Researcher: The target is a response regulator from Chloroflexota, possibly just one domain of it, and the binder is a nanobody.

Target sequence: MSNDSQAGRKRILIVDDSEDMRDLLAQILEEAEEYELLFAENGAQALHVSTSNQPDLILMDMSLPGMSGWDVVAQMRKMPEFLFTPIIAVTAHVSPEDQDRALAIGCNTHLGKPFDVVVVLDTIAELLEANTR

Starting nanobody: QVQLVESGGGLVQAGGTLKLSCAASGSISSFLYLAWYRQAPGKQRELVASILKRGITEYADSVKGRFTISKDNAENTLYLRMNSLKPEDTAVYYCKAYELRRGKAEEYWGQGTQVTVSS

Folding the sequences together gives this model.
Amino acid sequence: MSNDSQAGRKRILIVDDSEDMRDLLAQILEEAEEYELLFAENGAQALHVSTSNQPDLILMDMSLPGMSGWDVVAQMRKMPEFLFTPIIAVTAHVSPEDQDRALAIGCNTHLGKPFDVVVVLDTIAELLEANTR
Amino acid sequence: QVQLVESGGGLVQAGGTLKLSCAASGSISSFLYLAWYRQAPGKQRELVASILKRGITEYADSVKGRFTISKDNAENTLYLRMNSLKPEDTAVYYCKAYELRRGKAEEYWGQGTQVTVSS
């Protein structure tokens, strides 16, 4: 019913082609704070949902089939409305090379699977707080 | 304050099975996050498996298909069934619980139980 976006109601887009992963992240976020959660299953959907809803933060699975998360981020960073939107790269492979690549393409940070709940929540909160300027 | 006590560790031959238990001194049904971590000598503590309040589970790649995490809210106990054990699974295994409520985050750790897998 209420969709009031008072200080604590931020919009977070979860992009992952796995329903199990979207459910896991949703469960983690629902227990922590009253966020408005948005979902996308692929890159094209991520772009559509983002432009239609203007999320405050995006969790982007980099290993999306078809249009990859790398391609989506690169495209979003060319769009003025997403130039500063926090994007967290979500990867199964947390190599230093992947971390550096994620930052270079425009992600603010990265999270590796399997998730540590505390790390997920702290990372999101820090980026949302930093982006309120 | 909740106390966590692990049991079920020991020495086992490669290919063997162990079941770890983590008994809580209070209710576990409200915890957002229950998990097993392990620490091998000279290595950092790593997440092995986790289970959320609603039952969604996640596993480290190295144990996927061999280990199963589960919980029993009525017994206030978290379990880790470990099949097809390898020498690389040798470590101290720790139980962790995490409770997140508005205004306060609480983290609880057990003292650990040793698992040693001989070849």

How does it sit on the target?

Modeller: The prediction finds no reliable placement for it. All structures and outcomes here are computed, with no affinity measurements behind them. Residues are numbered sequentially along each chain, without an antibody scheme. Each mutant is compared with the template, the best design so far.

Researcher: What does L100Y do, in CDR3?

Modeller: It is predicted to be deleterious. The nanobody lacks a settled position with either leucine or the aromatic tyrosine, so contacts cannot explain the loss. The starting design remains the template.

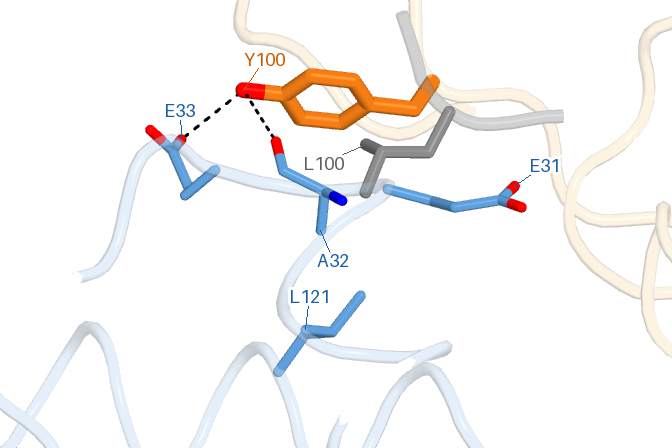
L100Y near target Glu31, Ala32, Glu33 and Leu121, with the old side chain gray, the new one orange and target residues blue. Each close-up shows one of several predicted models, with close polar atoms joined by dashes; the text follows the consensus of the predictions, so the two can differ.

Researcher: And L32F+L100R, in CDR1 and CDR3?

Modeller: Predicted binding is much stronger, and this becomes the template. The nanobody now has a defined pose. Its Phe32 rests against target Ile28, Glu31 and Val117, while its Arg100 forms a salt bridge with target Glu34. An aromatic ring suits that largely hydrophobic patch, and a positive charge suits the acidic stretch beside it, but their shares of the gain cannot be separated.

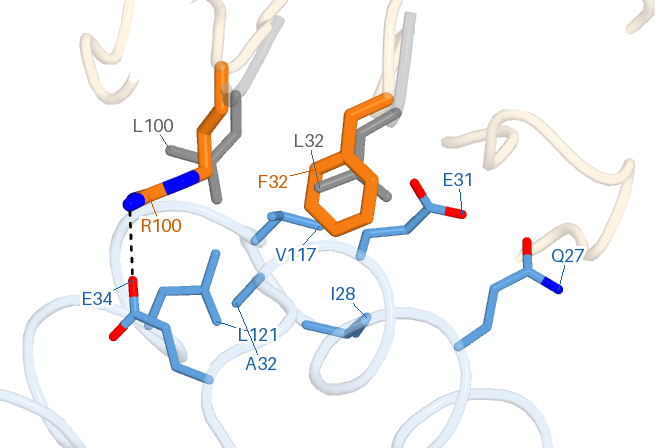
L32F+L100R with target Gln27, Ile28, Glu31, Ala32, Glu34, Val117 and Leu121.

Researcher: What about Y33W, in CDR1?

Modeller: It is expected to help greatly and is carried forward. Tyrosine touches target Val117, whereas tryptophan covers Asp116 as well. The broader ring probably seats the nanobody better, since contacts also appear elsewhere: binder Ala60 with target Pro114, Arg100 with Glu31, and Glu107 with Val118.

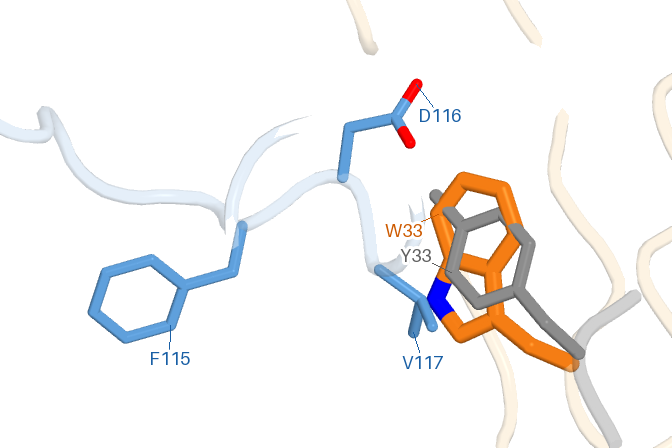
Y33W with target Phe115, Asp116 and Val117.

Researcher: How does W33Y+K96V fare?

Modeller: It comes out far behind in the prediction, and the pose becomes uncertain. The mutant gives up the larger ring at 33, and valine cannot make the salt bridge from CDR3 Lys96 to target Asp116. The reversal alone is already predicted to be costly, so valine's share is unclear.

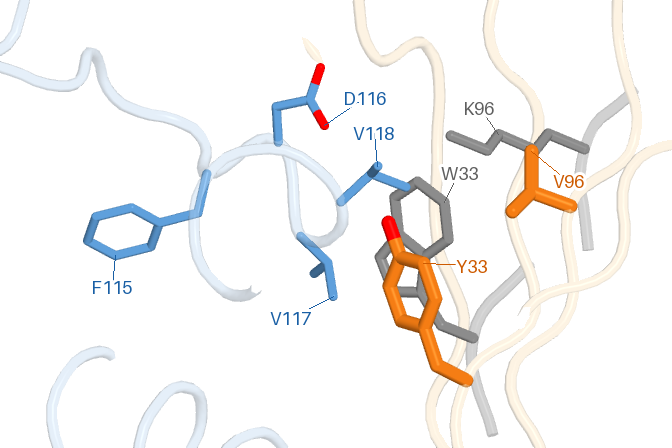
W33Y+K96V with target Phe115, Asp116, Val117 and Val118.

Researcher: What happens with S50G+Y98L, in CDR2 and CDR3?

Modeller: Predicted binding is much weaker. Binder Ser50 only grazes target Phe115, and glycine makes no lasting contact. Leu98 still meets target Val117 and Val118, as tyrosine does. Elsewhere the fit shifts: binder Phe32 loses target Ile28, Leu47 loses Phe115, and Leu52 trades Leu24 for Ile28. The smaller side chains may support their neighbours less well, though either mutation could be responsible.

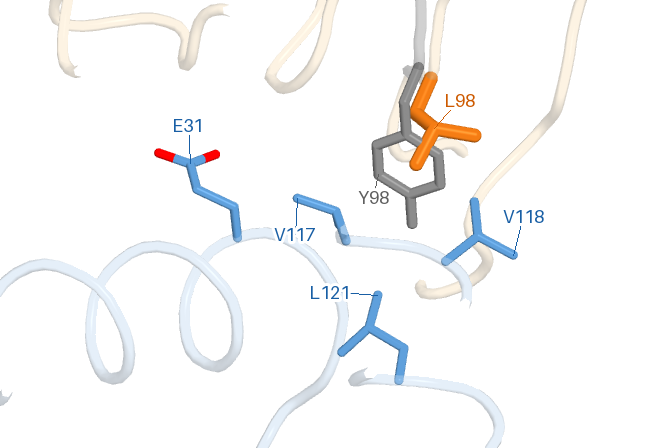
Y98L with target Glu31, Val117, Val118 and Leu121.

Researcher: And I56K+R100K?

Modeller: This pair is predicted to be beneficial and becomes the template. In CDR2, Ile56 lies against target Asp23, Leu24 and Gln27. Lysine keeps the first two contacts and adds salt bridges to Asp20 and Asp23. Lys100 gives up arginine's packing and its bridge to target Glu34 for a hydrogen bond to the backbone of target Ala32. Charge pairing at 56 is a plausible source of the gain, but it is not isolated.

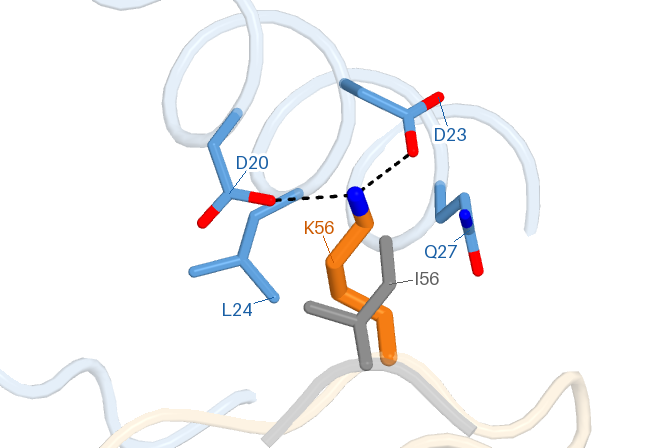
I56K with target Asp20, Asp23, Leu24 and Gln27.

Researcher: What about Y59K, in CDR2?

Modeller: It is predicted to be neutral, so the template stays. Both side chains merely brush target Pro114, leaving the new charge little to act on.

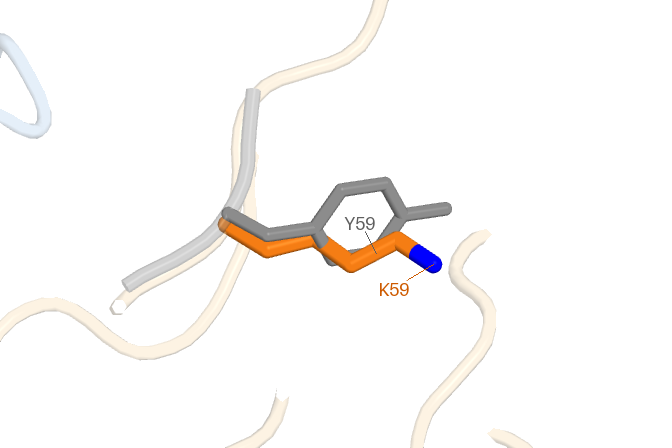
Y59K, with no target residue close enough to draw.

Researcher: What does L52N do, in the same loop?

Modeller: It is expected to hurt badly. Leucine nestles against Leu24 and Gln27 on a target helix, and with asparagine the nanobody has no dependable placement. The two are similar in size, which suggests that hydrophobic character matters here.

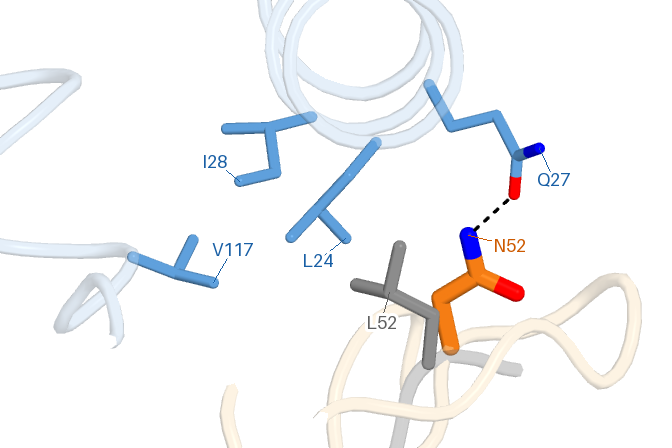
L52N with target Leu24, Gln27, Ile28 and Val117.

Researcher: And K96S?

Modeller: Predicted binding is far weaker. Serine is short and uncharged, so the salt bridge to target Asp116 disappears with nothing steady in its place. Binder Leu47 also slips from target Phe115 to Asp116, and a new bridge from binder Lys100 to target Glu33 does not compensate. As a single mutation, this is good evidence that Lys96 anchors the modelled interface.

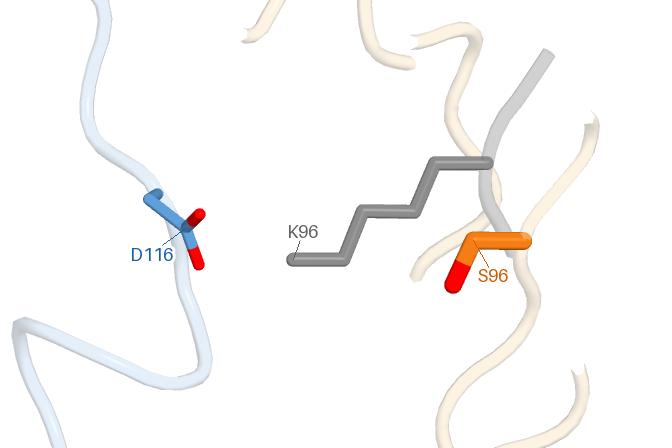
K96S with target Asp116.

Researcher: How about L52Q+Y98R?

Modeller: The mutant falls far behind in the prediction, with no trustworthy pose. Polar glutamine replaces the leucine beside target Leu24 and Gln27, and charged arginine replaces the ring against target Glu31, Val117 and Val118. Both plausibly spoil hydrophobic contact, though the asparagine result suggests position 52 could be enough.

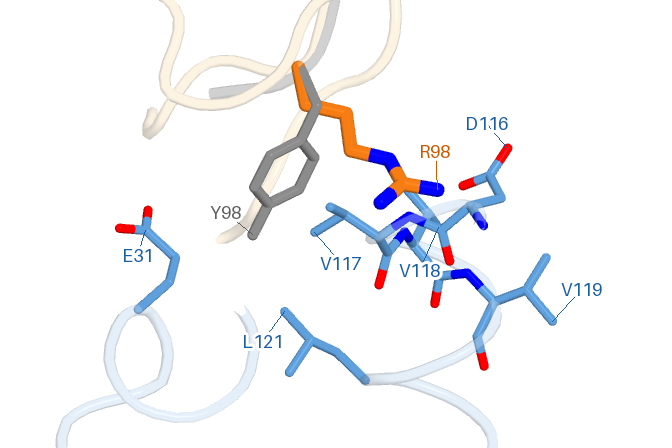
Y98R, laid onto the template's pose, with target Glu31, Asp116, Val117, Val118, Val119 and Leu121.

Researcher: What comes of F32H+L52Y?

Modeller: It is predicted to be strongly deleterious. His32 keeps target Glu31 but loses Ile28 and Val117, which Tyr52 now reaches in addition to Leu24 and Gln27. Binder Arg54 leaves target Gln27, and Lys56 loses its bridge to Asp23. The bulkier tyrosine may displace CDR2, or histidine may be too polar for the patch. New contacts elsewhere do not make up for it.

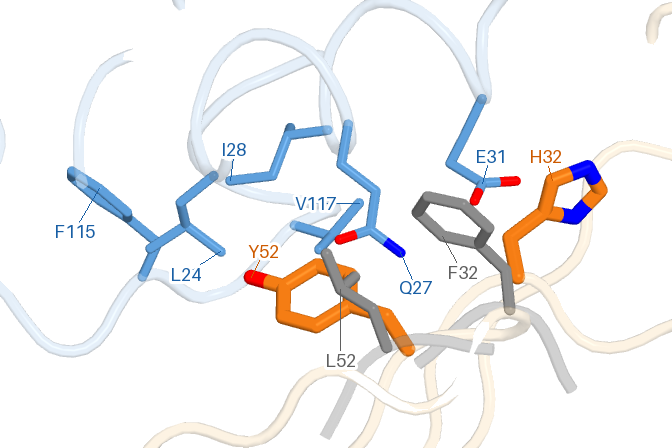
F32H+L52Y with target Leu24, Gln27, Ile28, Glu31, Phe115 and Val117.

Researcher: And F32W+W33F?

Modeller: Swapping the rings is expected to hurt. Trp32 leaves target Ile28 and Val117, lying against Glu30 and Glu31 and hydrogen bonding to the backbone of Gln27. Phe33 retains tryptophan's partners, target Asp116 and Val117. Tryptophan may be too large for the spot Phe32 fills, although the smaller ring at 33 could also contribute.

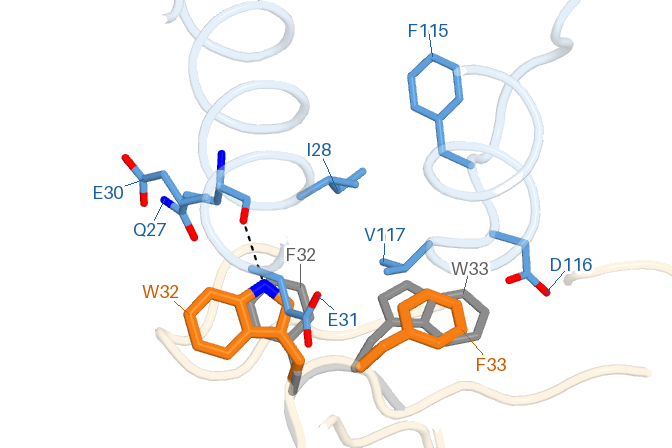
F32W+W33F with target Gln27, Ile28, Glu30, Glu31, Phe115, Asp116 and Val117.

Researcher: What about Y98W+K100Q, both in CDR3?

Modeller: Predicted binding is weaker. Trp98 keeps tyrosine's partners and adds target Leu121, while Gln100 preserves the hydrogen bond to the backbone of target Ala32. The contacts do not explain the decline, though losing a positive charge near the target's glutamates might.

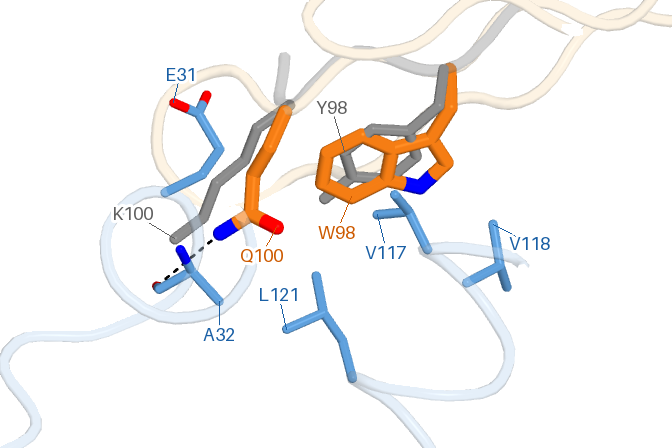
Y98W+K100Q with target Glu31, Ala32, Val117, Val118 and Leu121.

Researcher: How does F32K+E58W do?

Modeller: It is expected to hurt severely, and the placement becomes unreliable. Lysine brings a charge where the ring meets target Ile28 and Val117. In CDR2, Glu58 touches target Leu24 and Pro114 and hydrogen bonds to the backbone of Phe115, a bond that bulky tryptophan is unlikely to reproduce. Either change could unseat the nanobody.

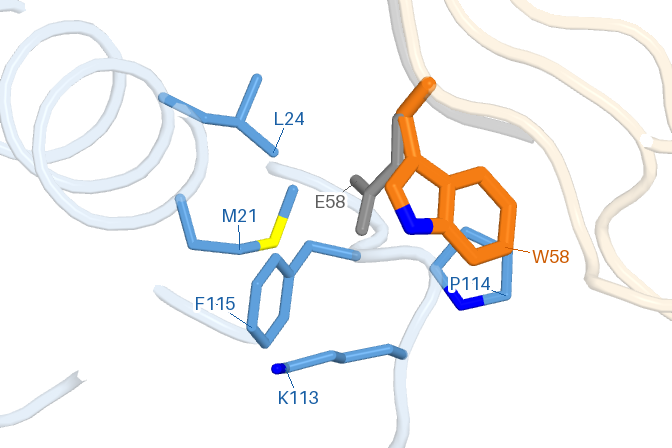
E58W, laid onto the template's pose, with target Met21, Leu24, Lys113, Pro114 and Phe115.

Researcher: And F32T+W33F?

Modeller: The prediction puts it far behind. Thr32 reaches only target Glu31, and Phe33 only Val117. The earlier mutant with Phe33 and Trp32 loses less, suggesting that a large ring serves position 32 better than a small polar side chain does.

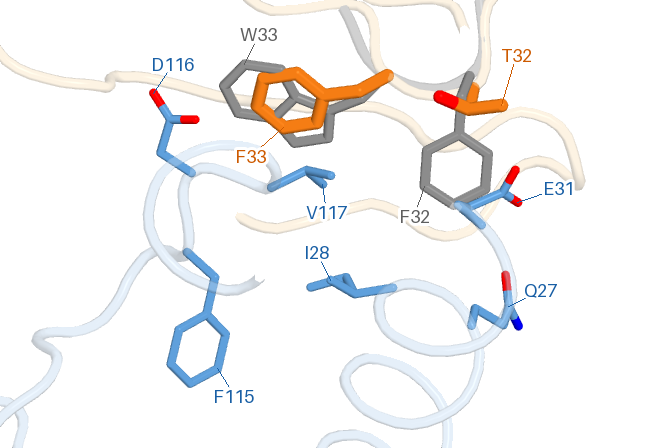
F32T+W33F with target Gln27, Ile28, Glu31, Phe115, Asp116 and Val117.

Researcher: What does E107M do, in CDR3?

Modeller: It makes essentially no difference to predicted binding, and the template stays. Methionine settles against target Val118, which glutamate only skims. That contact comes and goes among the mutants and seems to be peripheral.

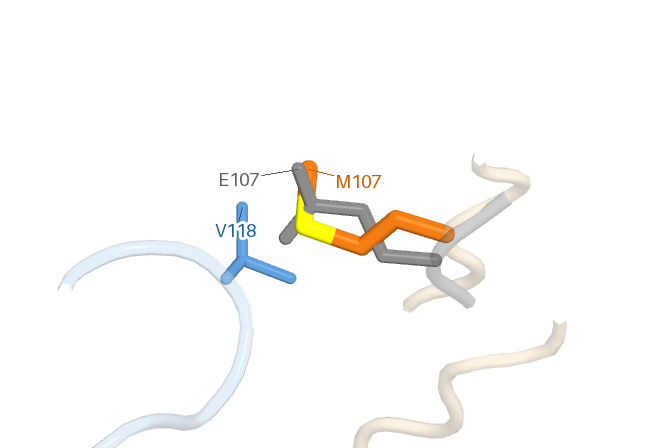
E107M with target Val118.

Researcher: What about F32W+E58P?

Modeller: A large loss in binding is predicted. Trp32 again misses target Ile28 and Val117, this time touching Glu31 and Ala32. Pro58 keeps target Leu24 but loses Pro114 and the hydrogen bond to Phe115. Proline also constrains the backbone, so both mutations are plausible causes.

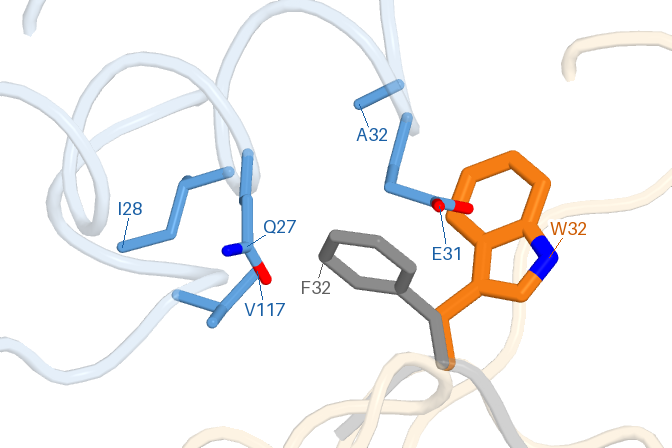
F32W with target Gln27, Ile28, Glu31, Ala32 and Val117.

Researcher: And Y59V?

Modeller: It comes out level in the prediction and is not carried forward. Valine loses tyrosine's faint contact with target Pro114, which appears to contribute little.

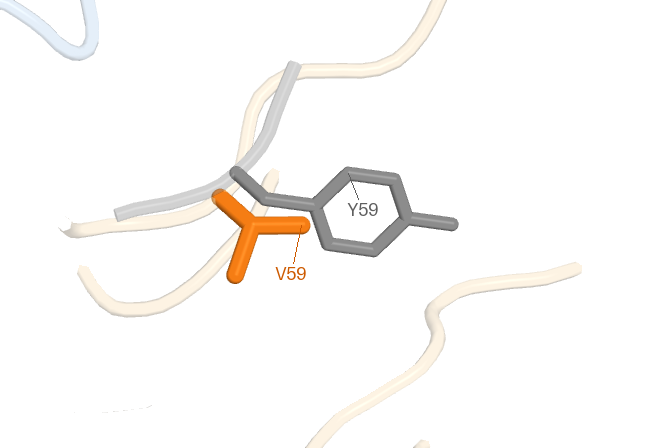
Y59V, with no target residue close enough to draw.

Researcher: Which design is best overall?

Modeller: The template carrying L32F+Y33W+I56K+L100K. It has a confidently modelled interface and far stronger predicted binding than the start.

Final nanobody: QVQLVESGGGLVQAGGTLKLSCAASGSISSFFWLAWYRQAPGKQRELVASILKRGKTEYADSVKGRFTISKDNAENTLYLRMNSLKPEDTAVYYCKAYEKRRGKAEEYWGQGTQVTVSS

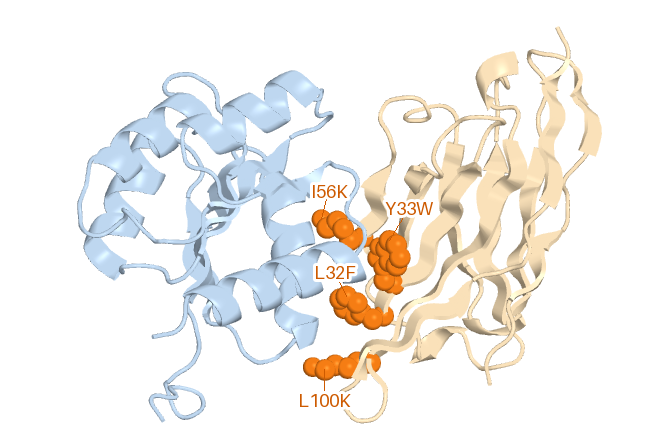
The whole final complex, with the target pale blue, the binder pale orange and side chains that differ from the start as orange spheres.

Researcher: What does this target want from a binder?

Modeller: The predictions favor hydrophobic cover for target Leu24, Ile28, Val117 and Val118, with positive charges meeting the nearby acidic residues. Single mutations give the firmest support to three binder residues: the broad Trp33 over target Asp116 and Val117, the nonpolar Leu52 against Leu24 and Gln27, and Lys96 paired with Asp116.

Paired mutations suggest keeping binder Phe32 on target Ile28 and Val117, Tyr98 on Val117 and Val118, Lys56 beside Asp20 and Asp23, Glu58 bonded to the Phe115 backbone, and a positive residue at 100. The framework contributes too, with binder Tyr37 hydrogen bonding to target Asp116, and Leu47 and Ala60 resting on the loop around target Pro114.

Binder positions 59 and 107 tolerate the changes tried. The predictions argue against polar residues at 52, removing the charge at 96, shrinking the ring at 33 and replacing Phe32. Extra bulk or an extra contact alone does not ensure stronger predicted binding.